Side-chain edits at the interface between a nanobody and a LapB rubredoxin domain protein

The starting design is a 113-residue nanobody that sits against helices of a LapB rubredoxin metal binding domain-containing protein from Candidatus Tectomicrobia. None of these binders has been made or assayed, so every structure and binding effect is a prediction.

Target sequence: MADENLTSPSPLRCPTCGAADQTGDTCRRCRSDLRLLQRLEADRAAELRVLARALVAGQWPEALLAAQYIHTLRQDDMSFRILGVCQLLSGQIETASATYQQHRTEIPPLS

Starting nanobody: QVQLQESGGGLVQPGGSLRLSCAASGTSYNIYLMGWYRQAPGKERELVASIILDFLEYYAESVEGRFTISRDNVKNTLYLQMNSLKPEDTAMYYCRDISRDSWGQGTQVTVSS

The predicted pose of the binder on its target:
């Protein structure tokens, strides 16, 4: 497969001072080193490509492993939704239900 | 059961554009994994693009940069915007709910001068 067009990057927030919308190696406000955070986000984006390939090939167990890894790297709305879908596709109904409940608790529906 | 109906195919000159639509109806509106496939005469059906939920997009190398998949969750409609069309894009295009293995009937796209 050619380069996947995964163009929806998450905004980076400095873990030291909380300043939003970081794009460089250092925080624009407090100058903290952001290289580890950027590496983790790059790894997360690469694993999204692995996930997409597994899903279109119908390889549910491989997709689930990728979804779990993505969720481990950083939990957000996307990672909860992807994890739940992969659990459902893998036949893990009760696990998917637990993931749904945790998602609603930690990331409330839009208001 | 999910029912899928494609539209928007037709005859277009090389370099032209088309927008395919796939309307999903039935008892399920949580369609997690949707895709567009195509089949040219004498060839096997191949994946063109897919979308997971409403954001994670996957494209075949032959169409990347020219085609864009998108989804309208309110209308339960999947789209394929096809730009810079080439004669080799000529095929029957099918919408698929990959998670349920449900297919539409197809819409013909013909790229010819």
């Amino acid at each position: 497969m050619a380069d996947e067009n995964l163009t929806s990057p998450s905004p980076l927030r400095c873990p030291t001072c909380g300043a939003a919308d970081q794009t460089g190696d250092t925080c624009r406000r407090c100058r903290s080193d952001l290289r580890l955070l950027q590496r983790l986000e790059a790894d997360r984006a690469a694993e999204l490509r692995v996930l997409a390939r597994a899903l279109v090939a119908g390889q549910w167990p491989e997709a689930l492993l990728a979804a779990q890894y993505i969720h481990t790297l950083r939990q957000d709305d996307m990672s909860f939704r992807i994890l739940g879908v992969c659990q459902l596709l893998s036949g893990q109904i009760e696990t998917a239900s637990a993931t749904y409940q945790q998602h609603r608790t930690e990331i409330p529906p839009l208001s | 059961q999910v029912q899928l109906q494609e539209s928007g195919g037709g005859l277009v000159q090389p370099g032209g554009s088309l927008r395919l639509s796939c309307a999903a109806s039935g008892t399920s509106y949580n369609i997690y994994l949707m895709g567009w496939y195509r089949q040219a005469p004498g060839k096997e059906r191949e994946l063109v693009a897919s979308i997971i939920l409403d954001f994670l997009e996957y494209y075949a190398e032959s169409v990347e940069g020219r085609f864009t998949i998108s989804r309208d969750n309110v209308k339960n409609t999947l789209y394929l915007q096809m730009n810079s069309l080439k004669p080799e894009d000529t095929a029957m295009y099918y919408c698929r709910d990959i998670s349920r293995d449900s297919w539409g009937q197809g819409t013909q796209v013909t790229v010819s001068s």

Numbering is sequential along each chain rather than by an antibody scheme. From CDR1, Tyr32 lies on the target's Val85 and Leu88, and Leu33 on its Leu55 and Trp60. From CDR2, Ile52 meets the target's Ala52 and Leu55, Phe55 its Met78 and Ile82, Leu56 its Leu6 and Leu48, and Tyr58 its Ala52 and Arg53. The target's Arg81 packs against the binder's Leu53 and forms a salt bridge with Asp54. In the framework, Leu47 touches the target's Val56, and Glu64 reaches its N-terminus. Each mutant is built on and compared with the template, the best design so far, initially the starting design.

Phenylalanine in place of Asp54 is predicted to destabilize the complex severely. The mutant cannot be placed on the target with confidence. A phenyl ring has no charge to offer the target's Arg81, so the lost salt bridge is a likely cause.

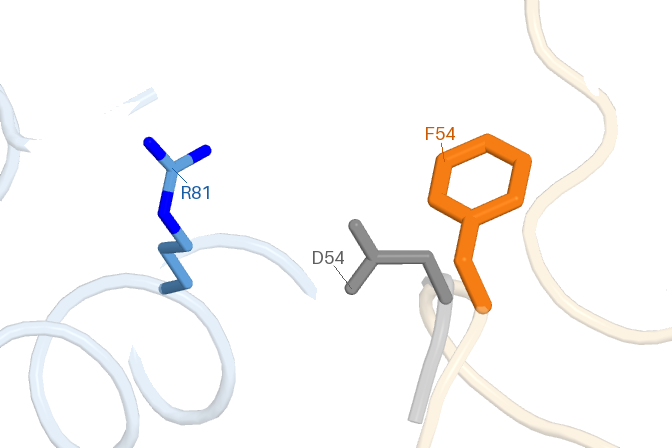
Phenylalanine in place of Asp54 near the target's Arg81, with the old side chain gray, the new one orange and the target blue. Only one of the repeated predictions is pictured each time, with dashes for its possible hydrogen bonds; the text counts only contacts that most of the models share.

Arginine in place of Ser50, proline in place of both Asp54 and Tyr58, and aspartate in place of Tyr59 together bring a large predicted destabilization. No reliable pose emerges. The salt bridge to the target's Arg81 is again forfeited, as is the ring on its Ala52 and Arg53, and prolines may distort CDR2, but the causes cannot be separated.

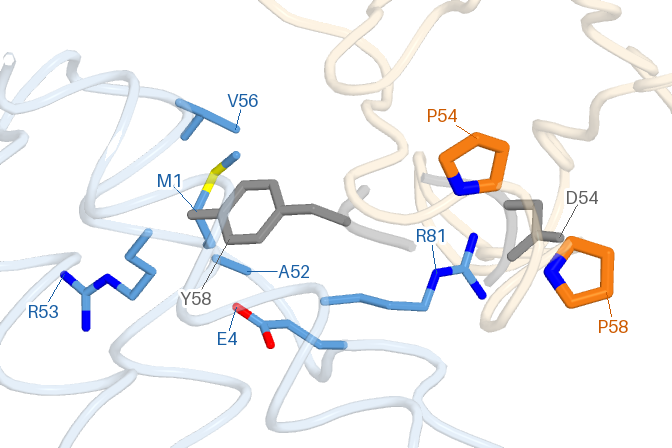
Prolines in place of Asp54 and Tyr58, laid onto the template's pose near the target's Ala52, Arg53 and Arg81.

Phenylalanine in place of Tyr32 leaves predicted stability about the same. The ring still rests on the target's Val85 and Leu88, suggesting that the hydroxyl adds little against these nonpolar side chains.

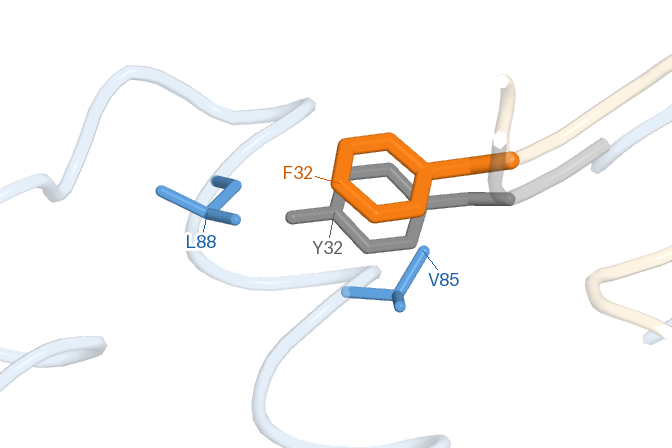
Phenylalanine in place of Tyr32, with the target's Val85 and Leu88.

Serine in place of Tyr29 is likewise predicted to be neutral. Neither residue makes steady contact with the target, which probably explains why the ring is dispensable.

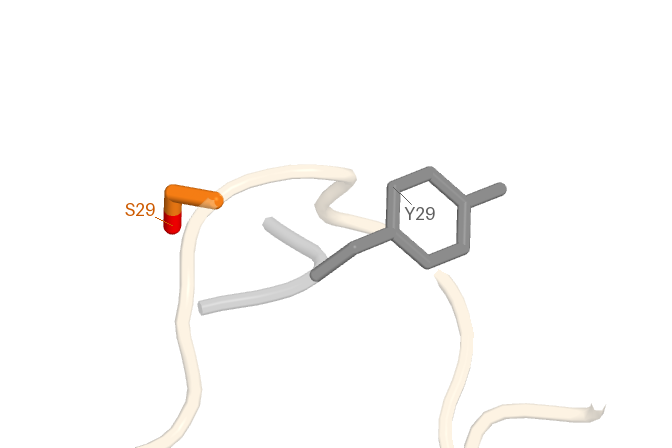
Serine in place of Tyr29, with no target residue close enough to be drawn.

The next mutant has phenylalanine in place of both Leu33 and Leu53, aspartate in place of Glu57 and leucine in place of Tyr59. It is predicted to destabilize the complex greatly, and its position is uncertain. The original leucines fit against the target's Leu55, Trp60 and Arg81, where rigid rings may be too bulky, although the other edits could contribute.

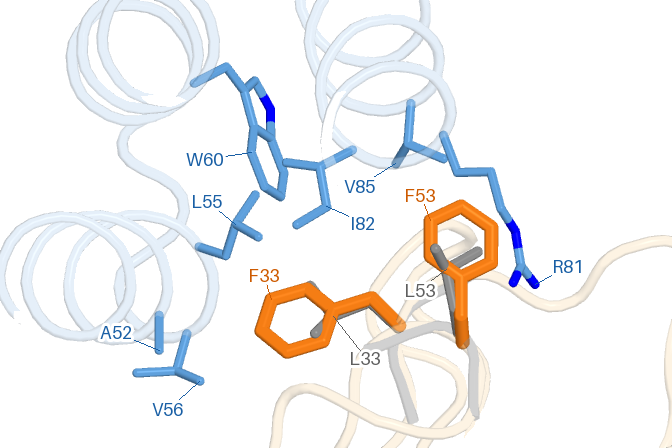
Phenylalanines in place of Leu33 and Leu53, laid onto the template's pose near the target's Leu55, Trp60 and Arg81.

With threonine in place of Ile52 and aspartate in place of Tyr58, the predicted complex is much less stable. No dependable binding mode is found. Both original residues cover the target's Ala52, and Ile52 also reaches its Leu55, so making both smaller and more polar plausibly leaves this nonpolar patch poorly covered.

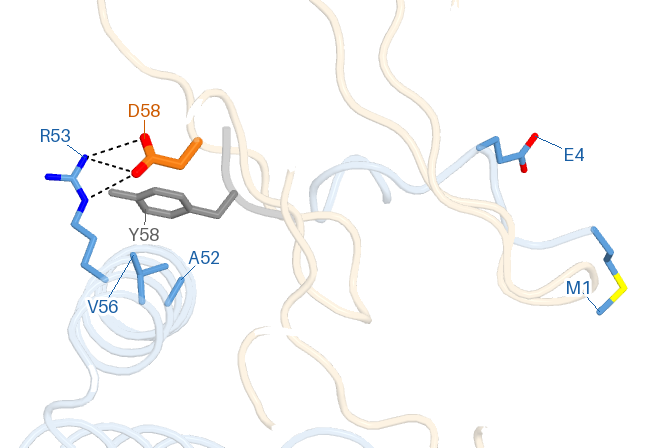
Aspartate in place of Tyr58, with the target's Ala52, Arg53 and Val56.

Methionine in place of Tyr59 is predicted to destabilize the complex. The pose becomes uncertain even though the tyrosine has no steady target contact, so the contacts do not explain the loss.

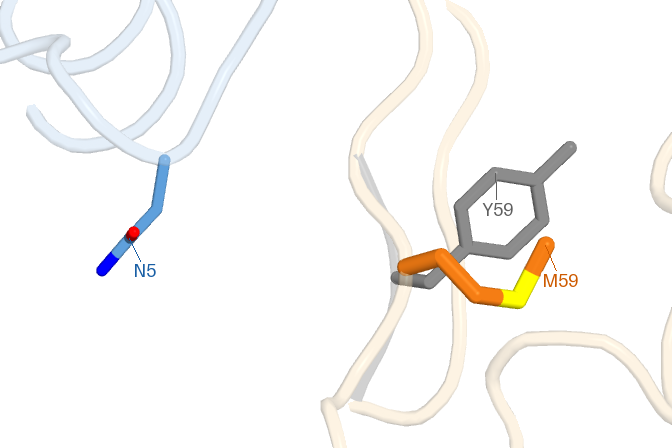
Methionine in place of Tyr59, with the target's Asn5.

Glycine in place of Leu53 also lowers predicted stability. The side chain that lay against the target's Arg81 is gone, and the mutant has no well-defined placement. Lost packing and a more flexible loop are both reasonable explanations.

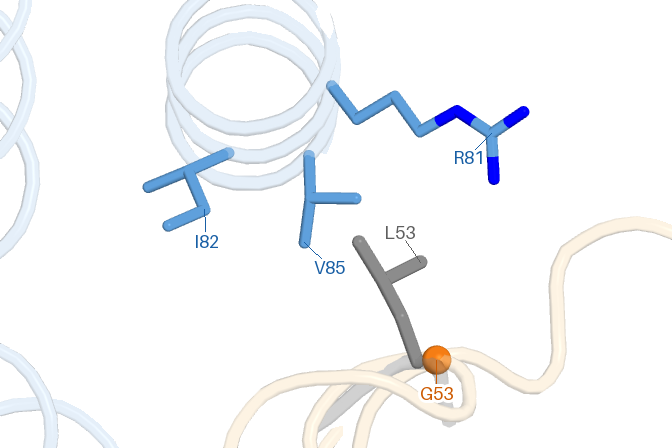
Glycine in place of Leu53, with the target's Arg81, Ile82 and Val85.

Leucine in place of both Tyr32 and Ile52, aspartate in place of Tyr58 and lysine in place of Ser99 are together predicted to stabilize the complex. Leu52 keeps the target's Ala52 and Leu55 and adds its Val56. Where serine only grazed the target's Leu89, Lys99 in CDR3 packs on that residue and Trp60, presumably through its long hydrocarbon stem. Leu32 retains the target's Val85 but not Leu88, and Asp58 trades its Ala52 and Arg53 for Leu6. The binder's Leu53 and Leu56 leave the target's Arg81 and Leu6, respectively. No single edit can be credited, but Asp58 is evidently tolerable in this company. This mutant becomes the template.

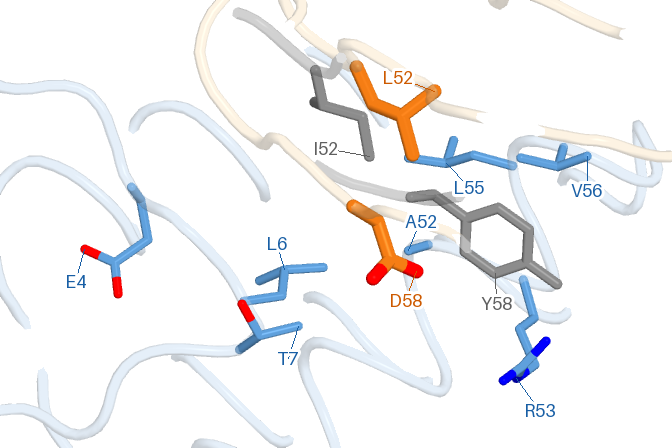
Leucine in place of Ile52 and aspartate in place of Tyr58, with the target's Leu6, Ala52, Arg53, Leu55 and Val56.

A large destabilization is predicted for arginine in place of Ile98. The isoleucine packs on the target's Val56, whereas the mutant finds no convincing pose. A long, charged side chain probably fits badly against this nonpolar spot.

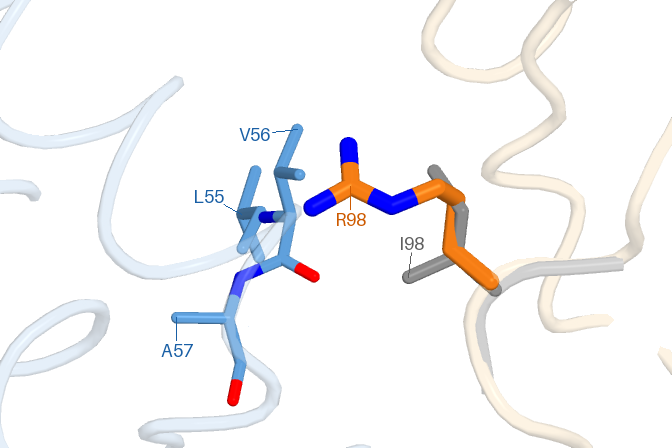
Arginine in place of Ile98, laid onto the template's pose near the target's Leu55, Val56 and Ala57.

Glycine in place of Tyr29 with isoleucine in place of Lys99 makes little difference to predicted stability, and the template stays. Position 29 remains out of steady contact. The nanobody adopts a different pose, in which Ile99 keeps the target's Leu89 and exchanges its Trp60 for Leu55. A positive charge at position 99 thus seems inessential here.

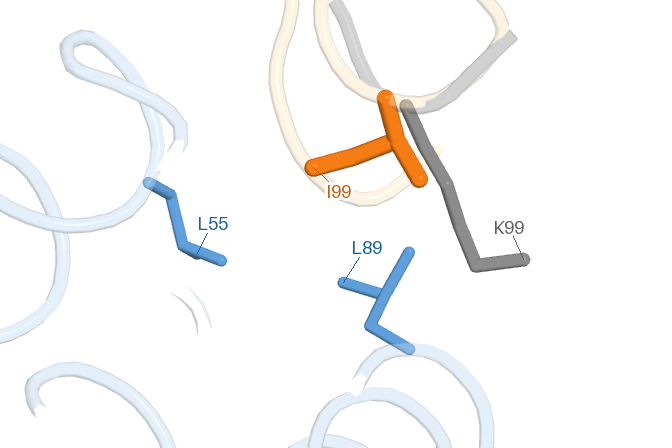
Isoleucine in place of Lys99 near the target's Leu55 and Leu89, with the old binder laid onto the new pose.

Tyrosine in place of Phe55 is predicted to destabilize the complex. The ring stays on the target's Met78 and Ile82, but the packing on its Arg81 and a backbone hydrogen bond to its Glu4 disappear, and the binder's Lys99 leaves Trp60. New contacts, from the binder's Leu56 to the target's Leu51 and a salt bridge from Asp58 to its Arg53, do not compensate. The added hydroxyl may be awkward in these largely nonpolar surroundings.

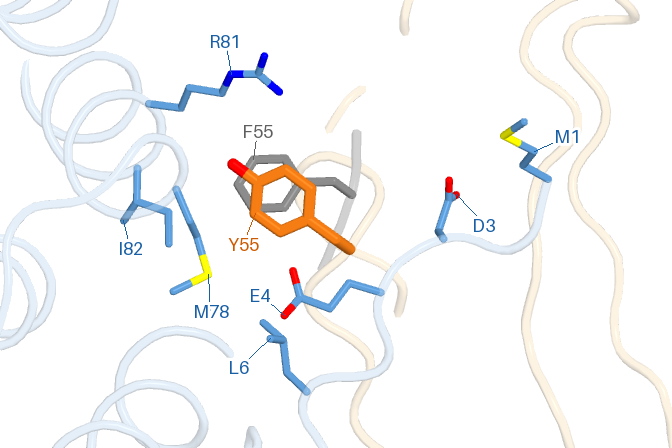
Tyrosine in place of Phe55, with the target's Glu4, Met78, Arg81 and Ile82.

Threonine in place of Ser50, isoleucine in place of Leu53, aspartate in place of Glu57 and tryptophan in place of Tyr59 jointly reduce predicted stability. Thr50 still only brushes the target's Val56, Ile53 preserves the template's contacts with its Leu55, Ile82 and Val85, and Trp59 leans on its Asn5. Asp57 escapes the like charge of the target's Asp3 but lacks the former backbone hydrogen bonds to its Glu4 and Leu6. The pose shifts, bringing the binder's Leu56 onto the target's Leu51 and taking Leu47 off its Val56. These losses may outweigh the gains.

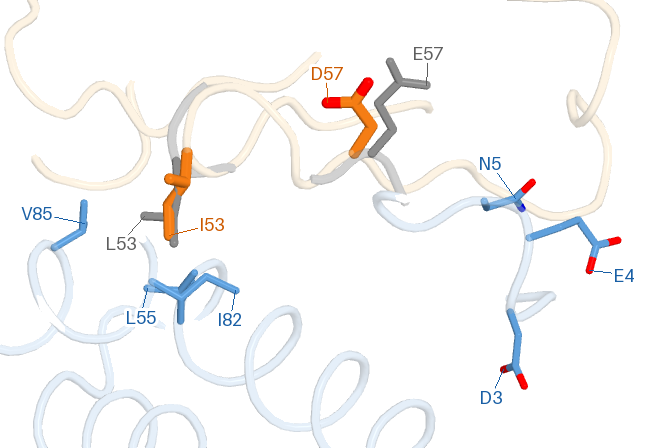
Isoleucine in place of Leu53 and aspartate in place of Glu57, with the target's Asp3, Glu4, Asn5, Leu55, Ile82 and Val85.

Phenylalanine in place of Leu56 is predicted to stabilize the complex. The leucine touches the target's Glu4, Leu48 and Ile82; the ring gives up Glu4, keeps the others and spreads across Leu51, Ala52 and Leu55. The binder's Leu52 also gains the target's Ile82. A broader side chain appears to fill this hydrophobic surface more completely, and the edit passes into the template.

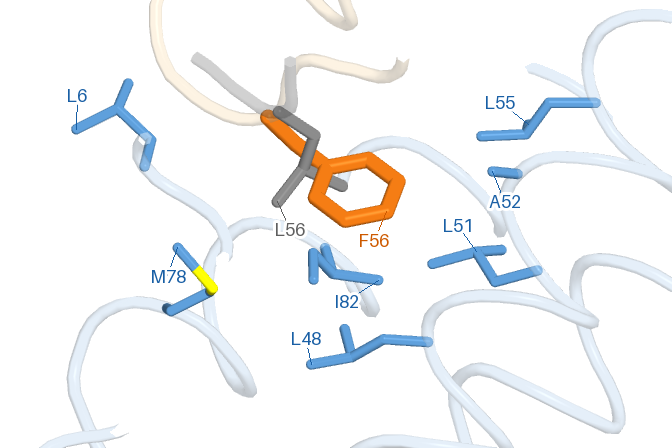
Phenylalanine in place of Leu56, with the target's Leu48, Leu51, Ala52, Leu55 and Ile82.

Combining glutamate in place of Leu33, leucine in place of both Glu57 and Ile98, and arginine in place of Lys99 is predicted to destabilize the complex sharply. The docking becomes unreliable. A carboxylate facing the target's Leu55 and Trp60 is a natural suspect, but the edits also disturb Ile98 on its Val56, and Lys99, which in this template hydrogen-bonds to the backbone of its Leu89.

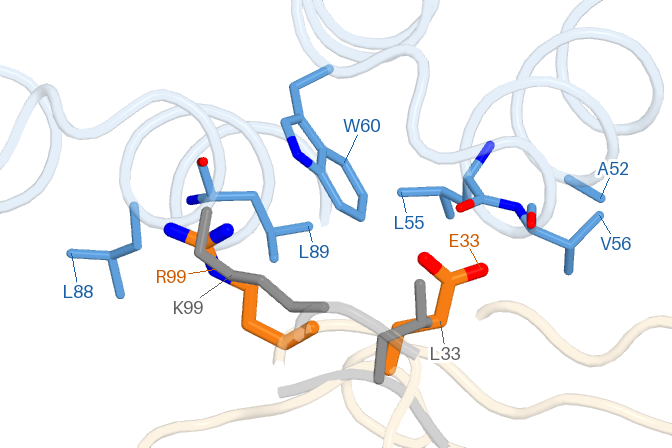
Glutamate in place of Leu33 and arginine in place of Lys99, laid onto the template's pose near the target's Leu55, Trp60 and Leu89.

Asparagine in place of Leu33 with leucine in place of Asp58 also causes a steep fall in predicted stability. The model settles on no trustworthy arrangement. A polar amide probably covers the target's Leu55 and Trp60 poorly, though replacing Asp58, which now rests on its Ala52, may matter too.

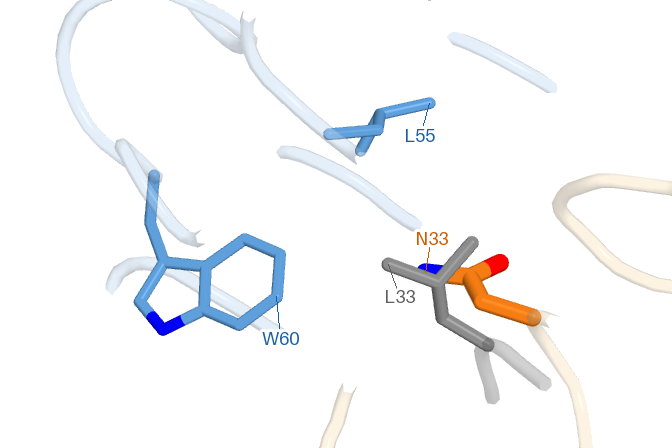
Asparagine in place of Leu33, with the target's Leu55 and Trp60.

Proline in place of both Asn30 and Glu57 is predicted to stabilize the complex, and both edits are carried forward. Neither position holds a steady target contact before or after, so the contacts offer no explanation. Proline restricts the backbone and might hold the loops in a suitable shape, but this is conjecture.

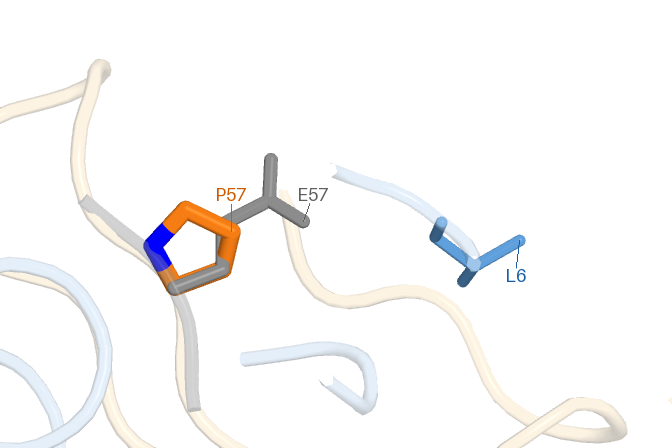
Proline in place of Glu57, with the target's Leu6.

With leucine in place of Phe56 and tyrosine in place of Lys99, the complex is predicted to be strongly destabilized. Leu56 touches the target's Leu48 and Ile82 but abandons its Leu51, Ala52 and Leu55. Tyr99 still packs on the target's Trp60 and Leu89, without the backbone hydrogen bond, and the binder's Phe55 loses Val85. The result agrees with the earlier preference for phenylalanine at position 56, although the tyrosine may share responsibility.

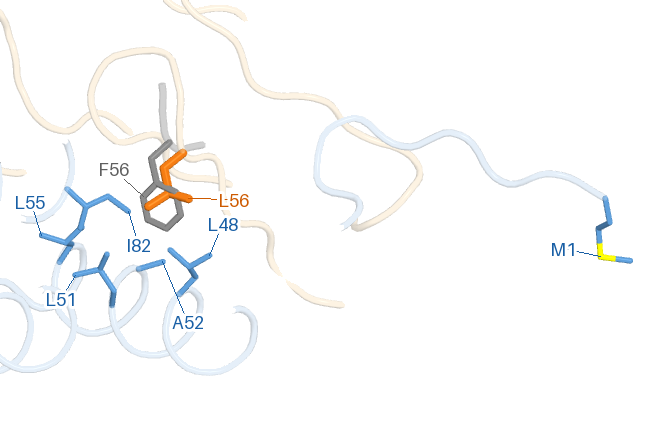
Leucine in place of Phe56, with the target's Leu48, Leu51, Ala52, Leu55 and Ile82.

Methionine in place of Leu52, tyrosine in place of both Leu53 and Lys99, and alanine in place of Phe55 produce a major predicted destabilization. No credible pose remains. The original CDR2 residues all converge on the target's Val85, and alanine is too short to replace a ring that also covers its Arg81 and Ile82. Disruption of this cluster is a plausible cause, though Lys99 is lost as well.

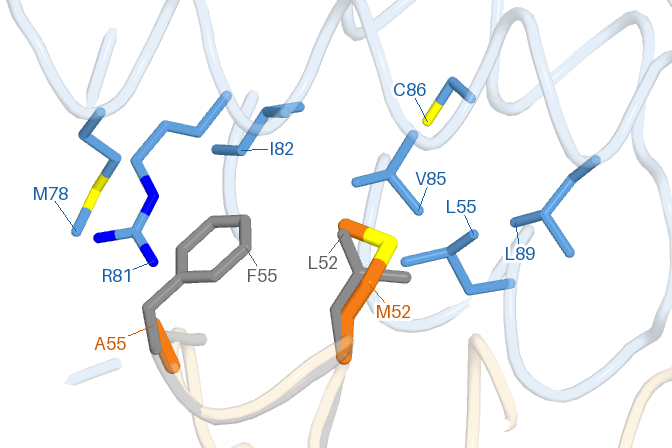
Methionine in place of Leu52 and alanine in place of Phe55, laid onto the template's pose near the target's Leu55, Arg81, Ile82 and Val85.

The best design overall is the template carrying Pro30, Leu32, Leu52, Phe56, Pro57, Asp58 and Lys99. Its interface is modelled with confidence, and its complex is predicted to be far more stable than the starting one.

Final nanobody: QVQLQESGGGLVQPGGSLRLSCAASGTSYPILLMGWYRQAPGKERELVASILLDFFPDYAESVEGRFTISRDNVKNTLYLQMNSLKPEDTAMYYCRDIKRDSWGQGTQVTVSS

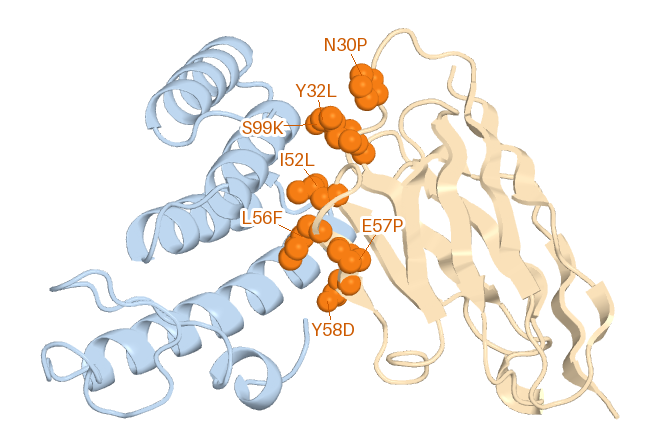
The whole final complex, with the target pale blue, the binder pale orange and side chains that differ from the start as orange spheres.

Against this target, the predictions favor close hydrophobic coverage of the helices, with a salt bridge alongside. The clearest preferences, from single edits, are phenylalanine at binder position 56 over the target's Leu48, Leu51, Ala52 and Leu55; phenylalanine at 55 over its Arg81, Ile82 and Val85; aspartate at 54 paired with its Arg81; leucine at 53 on its Val85; and isoleucine at 98 on its Val56, which the framework's Leu47 also covers.

Combined edits suggest leucine at binder position 33 against the target's Leu55 and Trp60, leucine at 52 against its Leu55 and Val85, and a nonpolar side chain at 32 by its Val85, Leu88 and Leu89. At 99, lysine offers both packing and a hydrogen bond to the backbone of the target's Leu89, though isoleucine appears tolerable. Asp58 and the prolines at 30 and 57 are supported only in combination, while position 29 is permissive. The predictions argue against removing the charge at 54, putting polar or charged groups at 33 or 98, adding a hydroxyl at 55, or shrinking 53 or 56, and they advise care in replacing Tyr59 despite its slight contact with the target.